This site on ribonucleoside-diphosphate reductase poses a problem of mixed chemistry: its helices expose hydrophobic side chains close to charged and polar ones. A binder must cover the greasy surface without stranding charges away from water or a partner.

Target sequence: MKQRPKSLKSQTIKTKCGFGVLYVTISEDKDGKLFETFLHIGKSGGSIRAKAEAIGRLVSLCLRSGIDIKDVIKQLENIEGNHPVNYDGKLIKSMPDAFAWVLKEYLKE

Starting design, a helical minibinder of 83 residues: GVSPEESERAVERVKARLRDREDAGAFEALVRLVRGLSPGRRRRARRDFERARADLEQDEDIPDEDKQTLLEIFDAFAAELAQ

A model of the two together, with the target as the first chain:
Amino acid sequence: MKQRPKSLKSQTIKTKCGFGVLYVTISEDKDGKLFETFLHIGKSGGSIRAKAEAIGRLVSLCLRSGIDIKDVIKQLENIEGNHPVNYDGKLIKSMPDAFAWVLKEYLKE
Amino acid sequence: GVSPEESERAVERVKARLRDREDAGAFEALVRLVRGLSPGRRRRARRDFERARADLEQDEDIPDEDKQTLLEIFDAFAAELAQ
């Protein structure tokens, strides 16, 4: 069952990647399990925004299909891009890597 | 269904369209994730990906060139899940 509940508890986490500020919205179902993620790059061109949205949609579909968030993190972390940045004491290697970092911190809470 | 060779060709076609290495890396990572799904979960996931594809096709906020690439990505996932 992948029916969206009427309302979802969510939070938006701000981070950075080579394309600028990345906002990751994380939503939980009624049992407190991660249900959806959405990615939005701040002020960016349409193509970069579309890429962020695609990654968020694909990961959301994976999670709703029963893929463990820890497996998502393992596959996305350390993906290298052409524009690494230092942020929050870490070298963030790409937008997918920034996303993985956010998911890792979410799990610590 | 779809043979492993057909699915791999679909994956390779998408990789050839992705210009940034991080986009190719993310695509490969997500393909690996769906390859781990059980048969029952594959059927459910395939239906979800096909529905998401239809929603994406109707989304007027996505530039047409990017939409074409995203639709091919979703088609590759559907093929992976049909194995």

Every structure and binding outcome here is computed rather than measured. Each mutant is made from, and compared with, the best design so far, called the reference. All changes are in the binder.

## Mutant 1

Problem: Does F49P/F74L help or harm binding?

Solution: It greatly harms predicted binding. Binder Phe49 in helix 3 and Phe74 in helix 4 both rest against target Leu58 and Leu61, whereas the mutant cannot be placed reliably. Proline may disrupt its helix and leucine may fill less space, but their effects cannot be separated.

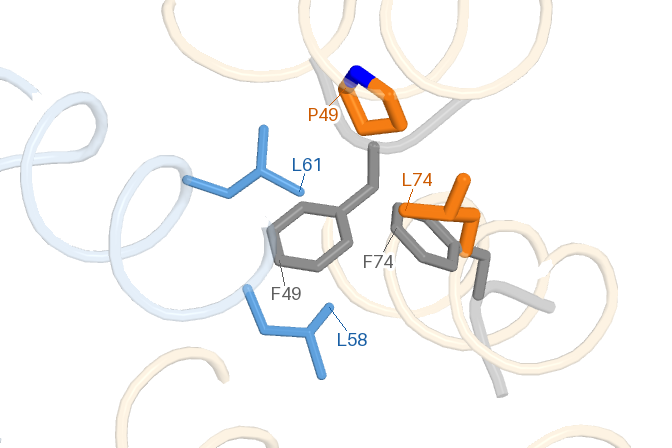
F49P/F74L near target Leu58 and Leu61, with old side chains gray, new ones orange and target residues blue. These views use one predicted model apiece and draw its polar contacts as dashes; a bond that most other predictions lack is treated as absent in the text.

## Mutant 2

Problem: Does V34M/R51Q reduce the binder's hold on the target?

Solution: No, the predicted hold is about the same, so the reference stays. In helix 2, Met34 reaches target Cys62 and Ile67, which valine only grazes, while binder position 51 makes no lasting contact either way. Gains and losses elsewhere may cancel.

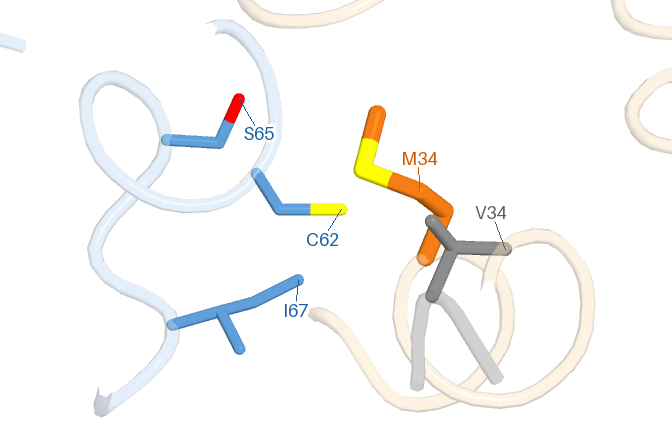
V34M beside target Cys62, Ser65 and Ile67.

## Mutant 3

Problem: How does L37I rate: helps, hurts or neutral?

Solution: It helps in the prediction and becomes the reference. In the loop after helix 2, isoleucine keeps leucine's contact with target Ile67 and adds target Ser65. Branching nearer the backbone may fit this edge better, although other contacts also shift.

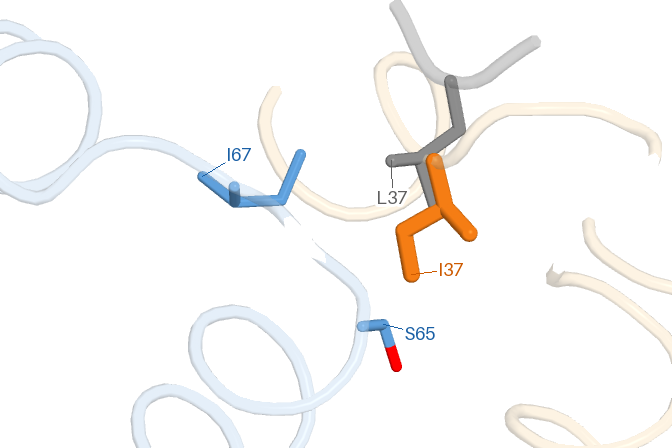
L37I beside target Ser65 and Ile67.

## Mutant 4

Problem: Would L30D/L33M bind better or worse than the reference?

Solution: Neither; predicted binding is similar, and the reference stands. In helix 2, Asp30 still meets target Leu58, and Met33 keeps target Val72 and Gln75 but loses Asp71. The contacts do not explain why a charge beside leucine is tolerated.

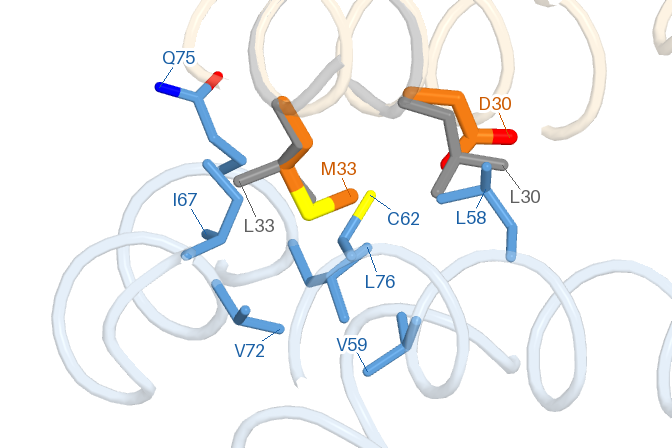
L30D/L33M near target Leu58, Val72 and Gln75.

## Mutant 5

Problem: Plainly, does F77W help or harm binding?

Solution: It harms predicted binding severely and is dropped. In helix 4, Trp77 keeps phenylalanine's contact with target Leu58 and adds target Cys62. The larger ring probably crowds the interface: touching more is not the same as fitting better.

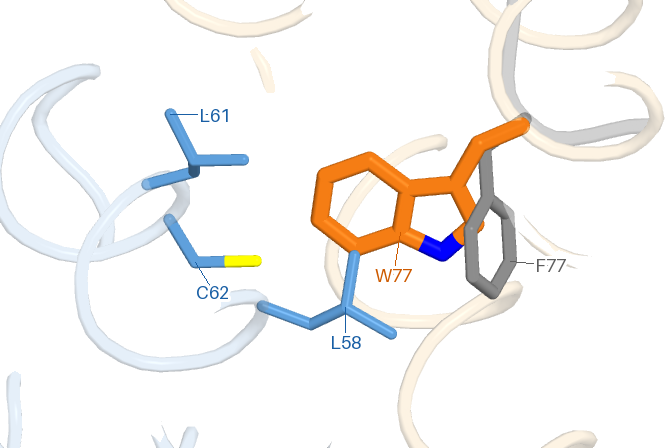
F77W beside target Leu58, Leu61 and Cys62.

## Mutant 6

Problem: Does R32T/L56K loosen the binder's hold?

Solution: No, the modelled hold is essentially unaffected, and neither change is kept. Thr32 in helix 2 preserves arginine's contact with target Gln75. In helix 3, where leucine has no steady partner, Lys56 forms a salt bridge with target Glu53 but approaches target Arg49, so repulsion may offset attraction.

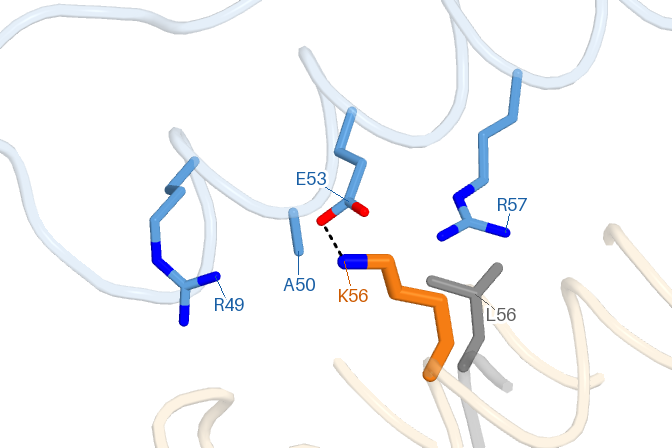
L56K near target Arg49, Glu53 and Arg57.

## Mutant 7

Problem: Is A29S/D59A helpful, hurtful or neutral?

Solution: It hurts predicted binding badly. Ser29 in helix 2 stays against target Gln75 and adds a hydrogen bond to its backbone. Binder loop residue 59 loses both a salt bridge with target Arg49 and a like-charge encounter with target Glu53. This pair alone cannot assign the blame.

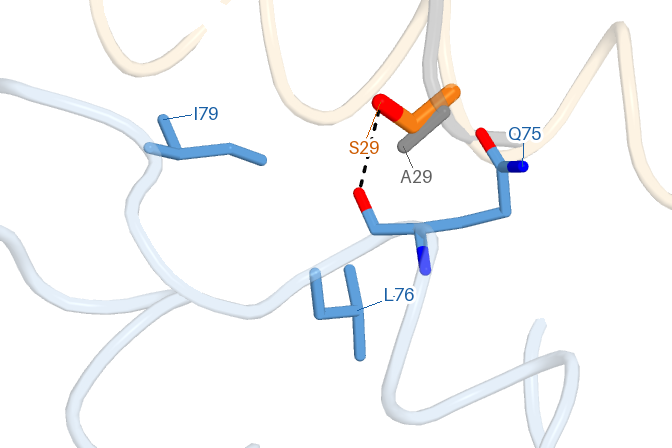
A29S beside target Gln75, Leu76 and Ile79.

## Mutant 8

Problem: Would I37A/I62F bind better or worse than the reference?

Solution: Far worse, by prediction. Both changes lie in loops. Ala37 gives up target Ser65 and Ile67, while Phe62 keeps target Ala50 and reaches Glu53. Lost packing, an aromatic ring beside a charge, or both could be responsible.

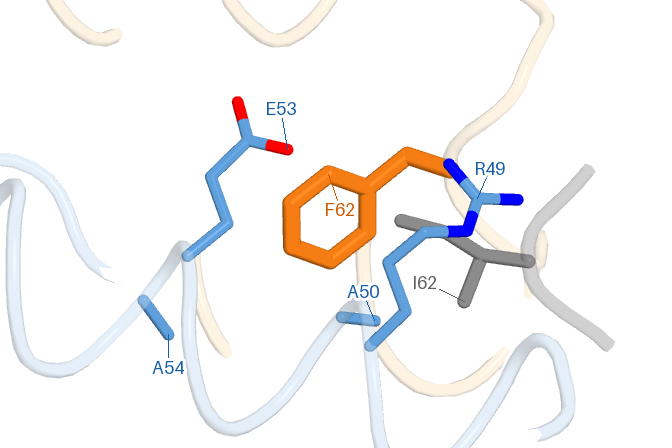
I62F near target Arg49, Ala50 and Glu53.

## Mutant 9

Problem: Does D55R/I62E help binding or harm it?

Solution: It does great harm in the model. Arg55 in helix 3 forfeits aspartate's salt bridge with target Arg57, and binder Glu62 scarcely reaches target Ala50, where isoleucine sits. Losing either the charge pairing or the nonpolar cover may matter.

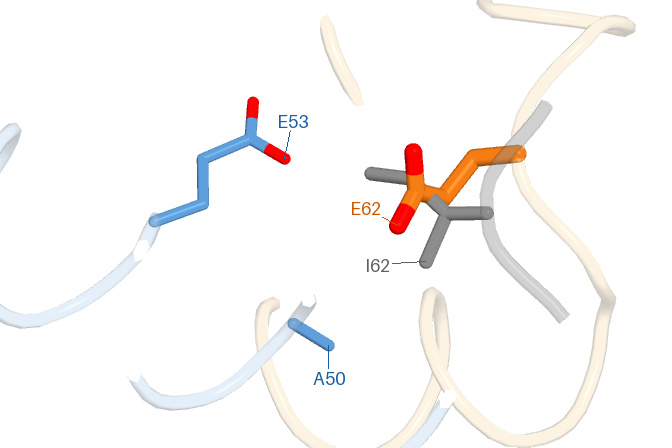
I62E near target Ala50 and Glu53, with the old binder laid onto the new pose.

## Mutant 10

Problem: Does E8Q/R21P weaken the hold on the target?

Solution: No, the predicted hold becomes firmer, and both changes enter the reference. Position 8 in helix 1 has no steady target partner. Pro21 trades arginine's salt bridge to target Glu80 and hydrogen bonds to target Gly81 and Asn82 for simple packing against Asn82. The contacts do not explain the gain; proline may steady the start of helix 2, but it is not tested alone.

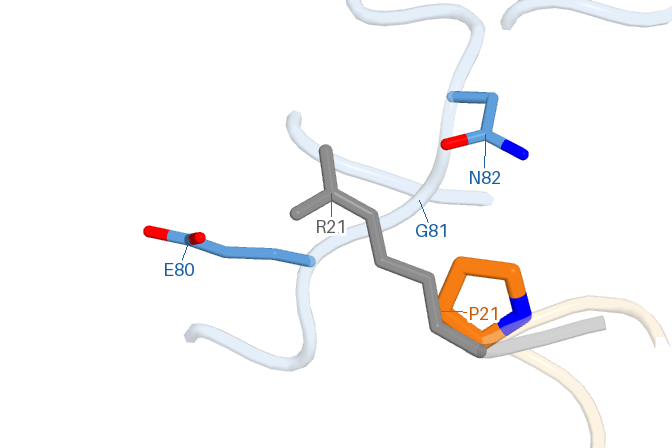
R21P beside target Glu80, Gly81 and Asn82.

## Mutant 11

Problem: How does R44M/D48I rate: helps, hurts or neutral?

Solution: It hurts predicted binding greatly. In helix 3, Met44 loses arginine's packing and backbone hydrogen bond with target Met1 and only brushes target Arg64. Ile48 settles against target Leu61 and Arg64, where aspartate makes little contact. Despite that added packing, this stretch may prefer polar residues.

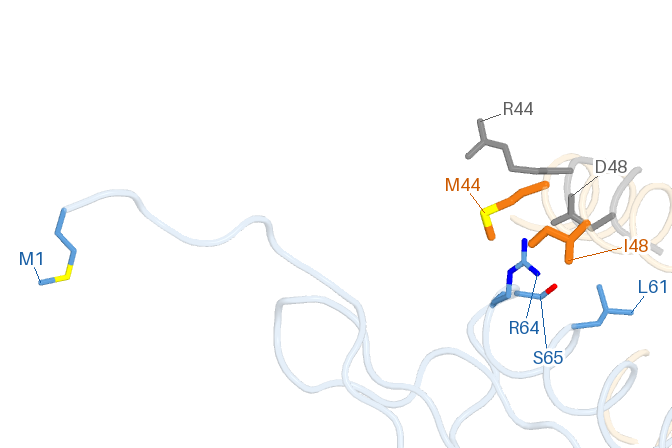
R44M/D48I near target Met1, Leu61 and Arg64.

## Mutant 12

Problem: Would L30I/F77L bind better or worse than the reference?

Solution: Better, by prediction, and it becomes the reference. Binder positions 30 and 77 touch target Leu58 both before and after. With the partner unchanged, a more comfortable fit around that leucine is a plausible reason, though the credit belongs to the pair.

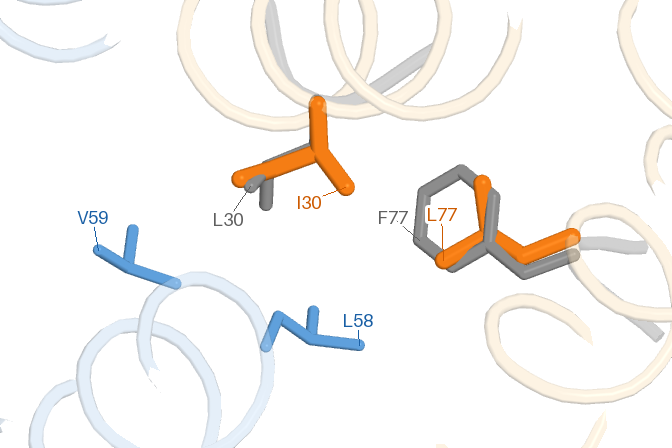
L30I/F77L beside target Leu58 and Val59.

## Mutant 13

Problem: Does P63V help or harm binding?

Solution: Neither, really, in the model, so proline stays. Binder loop residue Pro63 leans on target Gly46, while valine finds no lasting partner. That contact appears to contribute little.

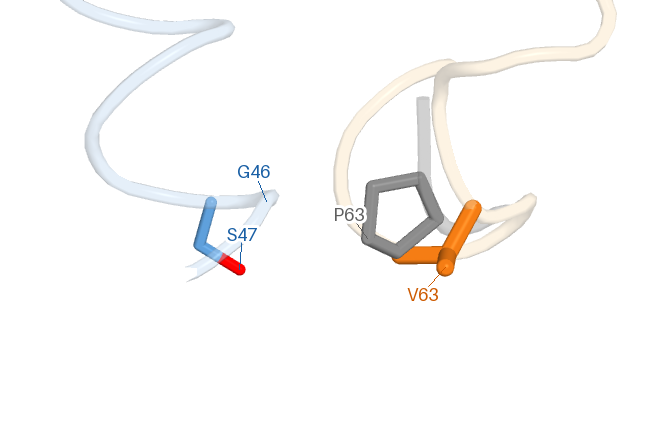
P63V near target Gly46 and Ser47.

## Mutant 14

Problem: Does F74M/L77E reduce the binder's hold?

Solution: Yes, the predicted hold falls sharply. Both helix 4 positions retreat from target Leu58: Met74 just grazes it and Glu77 loses it. Binder Phe49 also leaves that leucine, and binder Leu70 leaves target Ala54. The cost of burying glutamate may unsettle the hydrophobic cluster, though methionine could contribute.

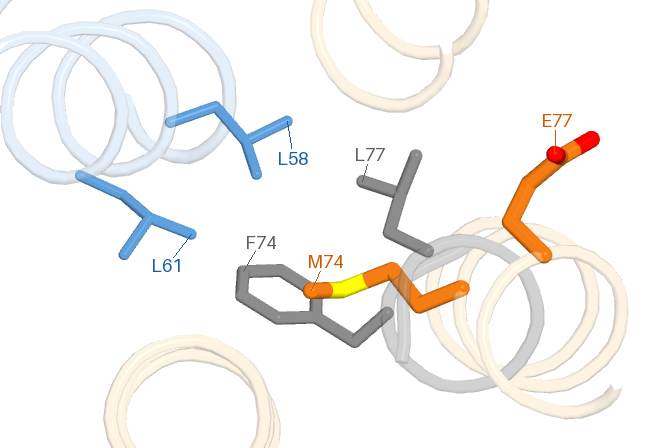
F74M/L77E near target Leu58 and Leu61.

## Mutant 15

Problem: Is P63Q helpful, hurtful or neutral?

Solution: Neutral in the prediction, and not kept. Like valine, glutamine loses target Gly46, while binder Asp59 gains a salt bridge with target Arg57. This loop position seems to accept polar and nonpolar residues alike.

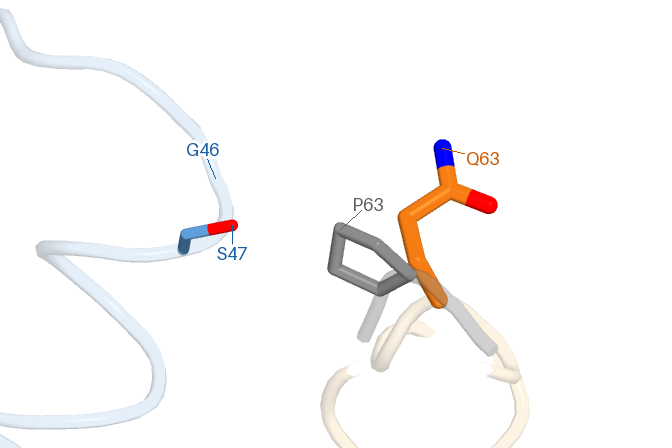
P63Q near target Gly46 and Ser47.

## Mutant 16

Problem: Would E22V/I30F bind better or worse than the reference?

Solution: About the same, as modelled, so the reference stands. In helix 2, Val22 keeps target Ser94 and Pro96 and gains Ile79, but loses Phe19, Gly81 and a hydrogen bond to the Met95 backbone. Binder Phe30 extends beyond target Leu58 to Ile55, Val59 and Leu76. The changes may offset each other, or each may matter little.

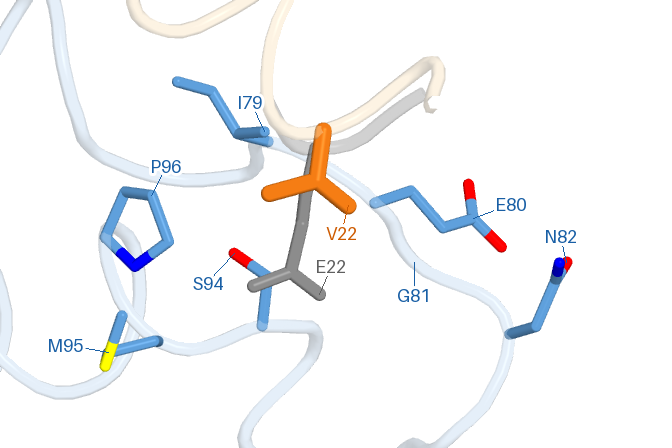
E22V near target Ile79, Ser94, Met95 and Pro96.

## Mutant 17

Problem: Plainly, does A29P/V34I help or harm binding?

Solution: It harms predicted binding severely. Binder Pro29 adds target Leu76 and Ile79 to alanine's contact with Gln75, while binder position 34 still only skims target Cys62. Proline lacks the backbone hydrogen that a helix interior needs and may distort helix 2, though its effect is not isolated.

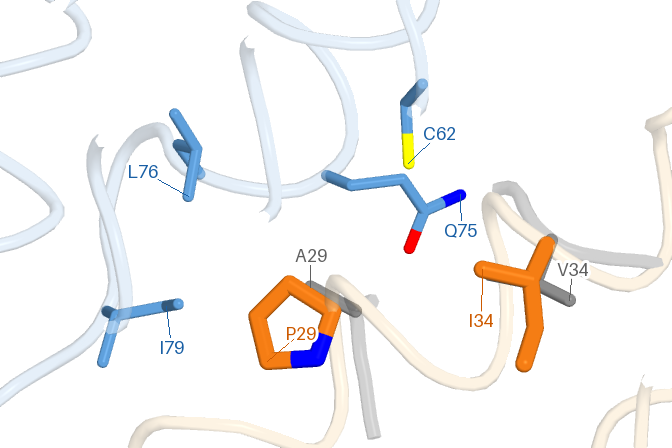
A29P/V34I near target Cys62, Gln75, Leu76 and Ile79.

## Mutant 18

Problem: Does D59A alone loosen the hold?

Solution: No, the computed hold is much the same, and aspartate stays. Alanine removes attraction to target Arg49 along with repulsion from target Glu53, which may balance. This casts suspicion on A29S in mutant 7, although the reference there is different.

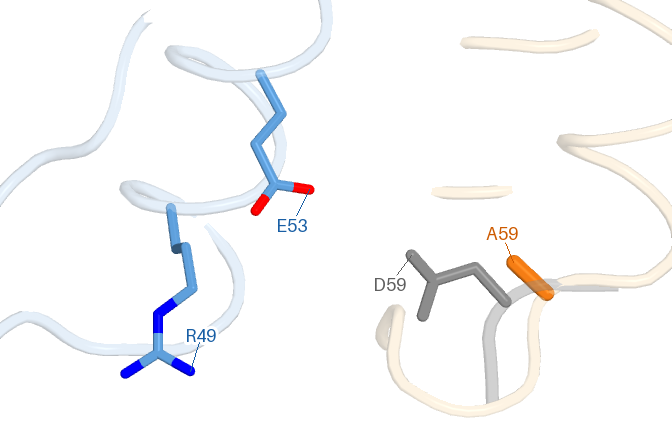
D59A near target Arg49 and Glu53.

## Mutant 19

Problem: How does E22A rate: helps, hurts or neutral?

Solution: Neutral by prediction, and not kept. Binder Ala22 exchanges glutamate's contacts, including the hydrogen bond to target Met95, for a backbone-to-backbone bond with target Glu80. Binder Ala26 gains packing against target Ile55 and Pro96, perhaps compensating.

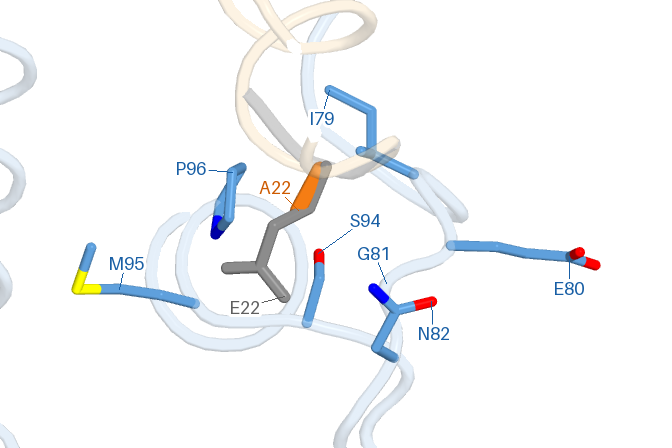
E22A near target Glu80, Met95 and Pro96.

## What the target wants

The best design is mutant 12, which carries E8Q/R21P/L30I/L37I/F77L and is predicted to bind far better than the start, with a confidently modelled interface.

Final sequence: GVSPEESQRAVERVKARLRDPEDAGAFEAIVRLVRGISPGRRRRARRDFERARADLEQDEDIPDEDKQTLLEIFDALAAELAQ

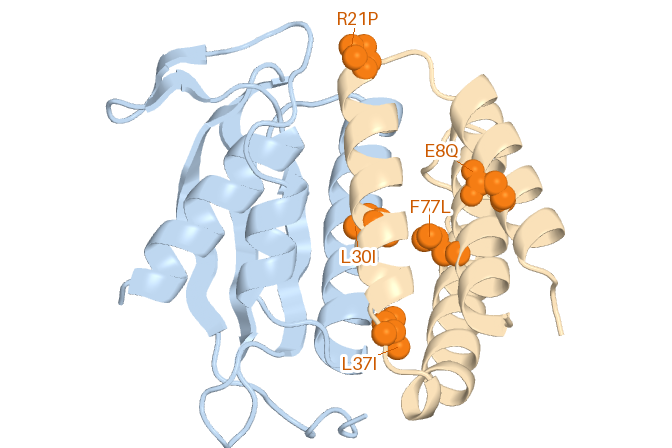
The final complex, with the target pale blue, the binder pale orange and side chains that differ from the start as orange spheres.

The predictions favor a hydrophobic center of well-matched size, with binder Ile30, Phe49, Phe74 and Leu77 around target Leu58. Binder position 77 appears demanding: leucine or phenylalanine serves, while tryptophan and the glutamate-bearing mutant fare poorly. Binder position 30 is more forgiving.

Around that center, the favored binder has Ile37 against target Ser65 and Ile67, Ile62 against target Ala50, and a small Ala29 against target Gln75. It retains its own charged Arg44, Asp48 and Asp55 and starts helix 2 with Pro21. Apart from Ile37, these preferences rest on paired changes. Binder positions 22, 59 and 63 tolerate substitution despite touching the target.

The predictions argue against proline within helices, excess bulk or charge at binder position 77, and trusting a change merely because it adds contacts.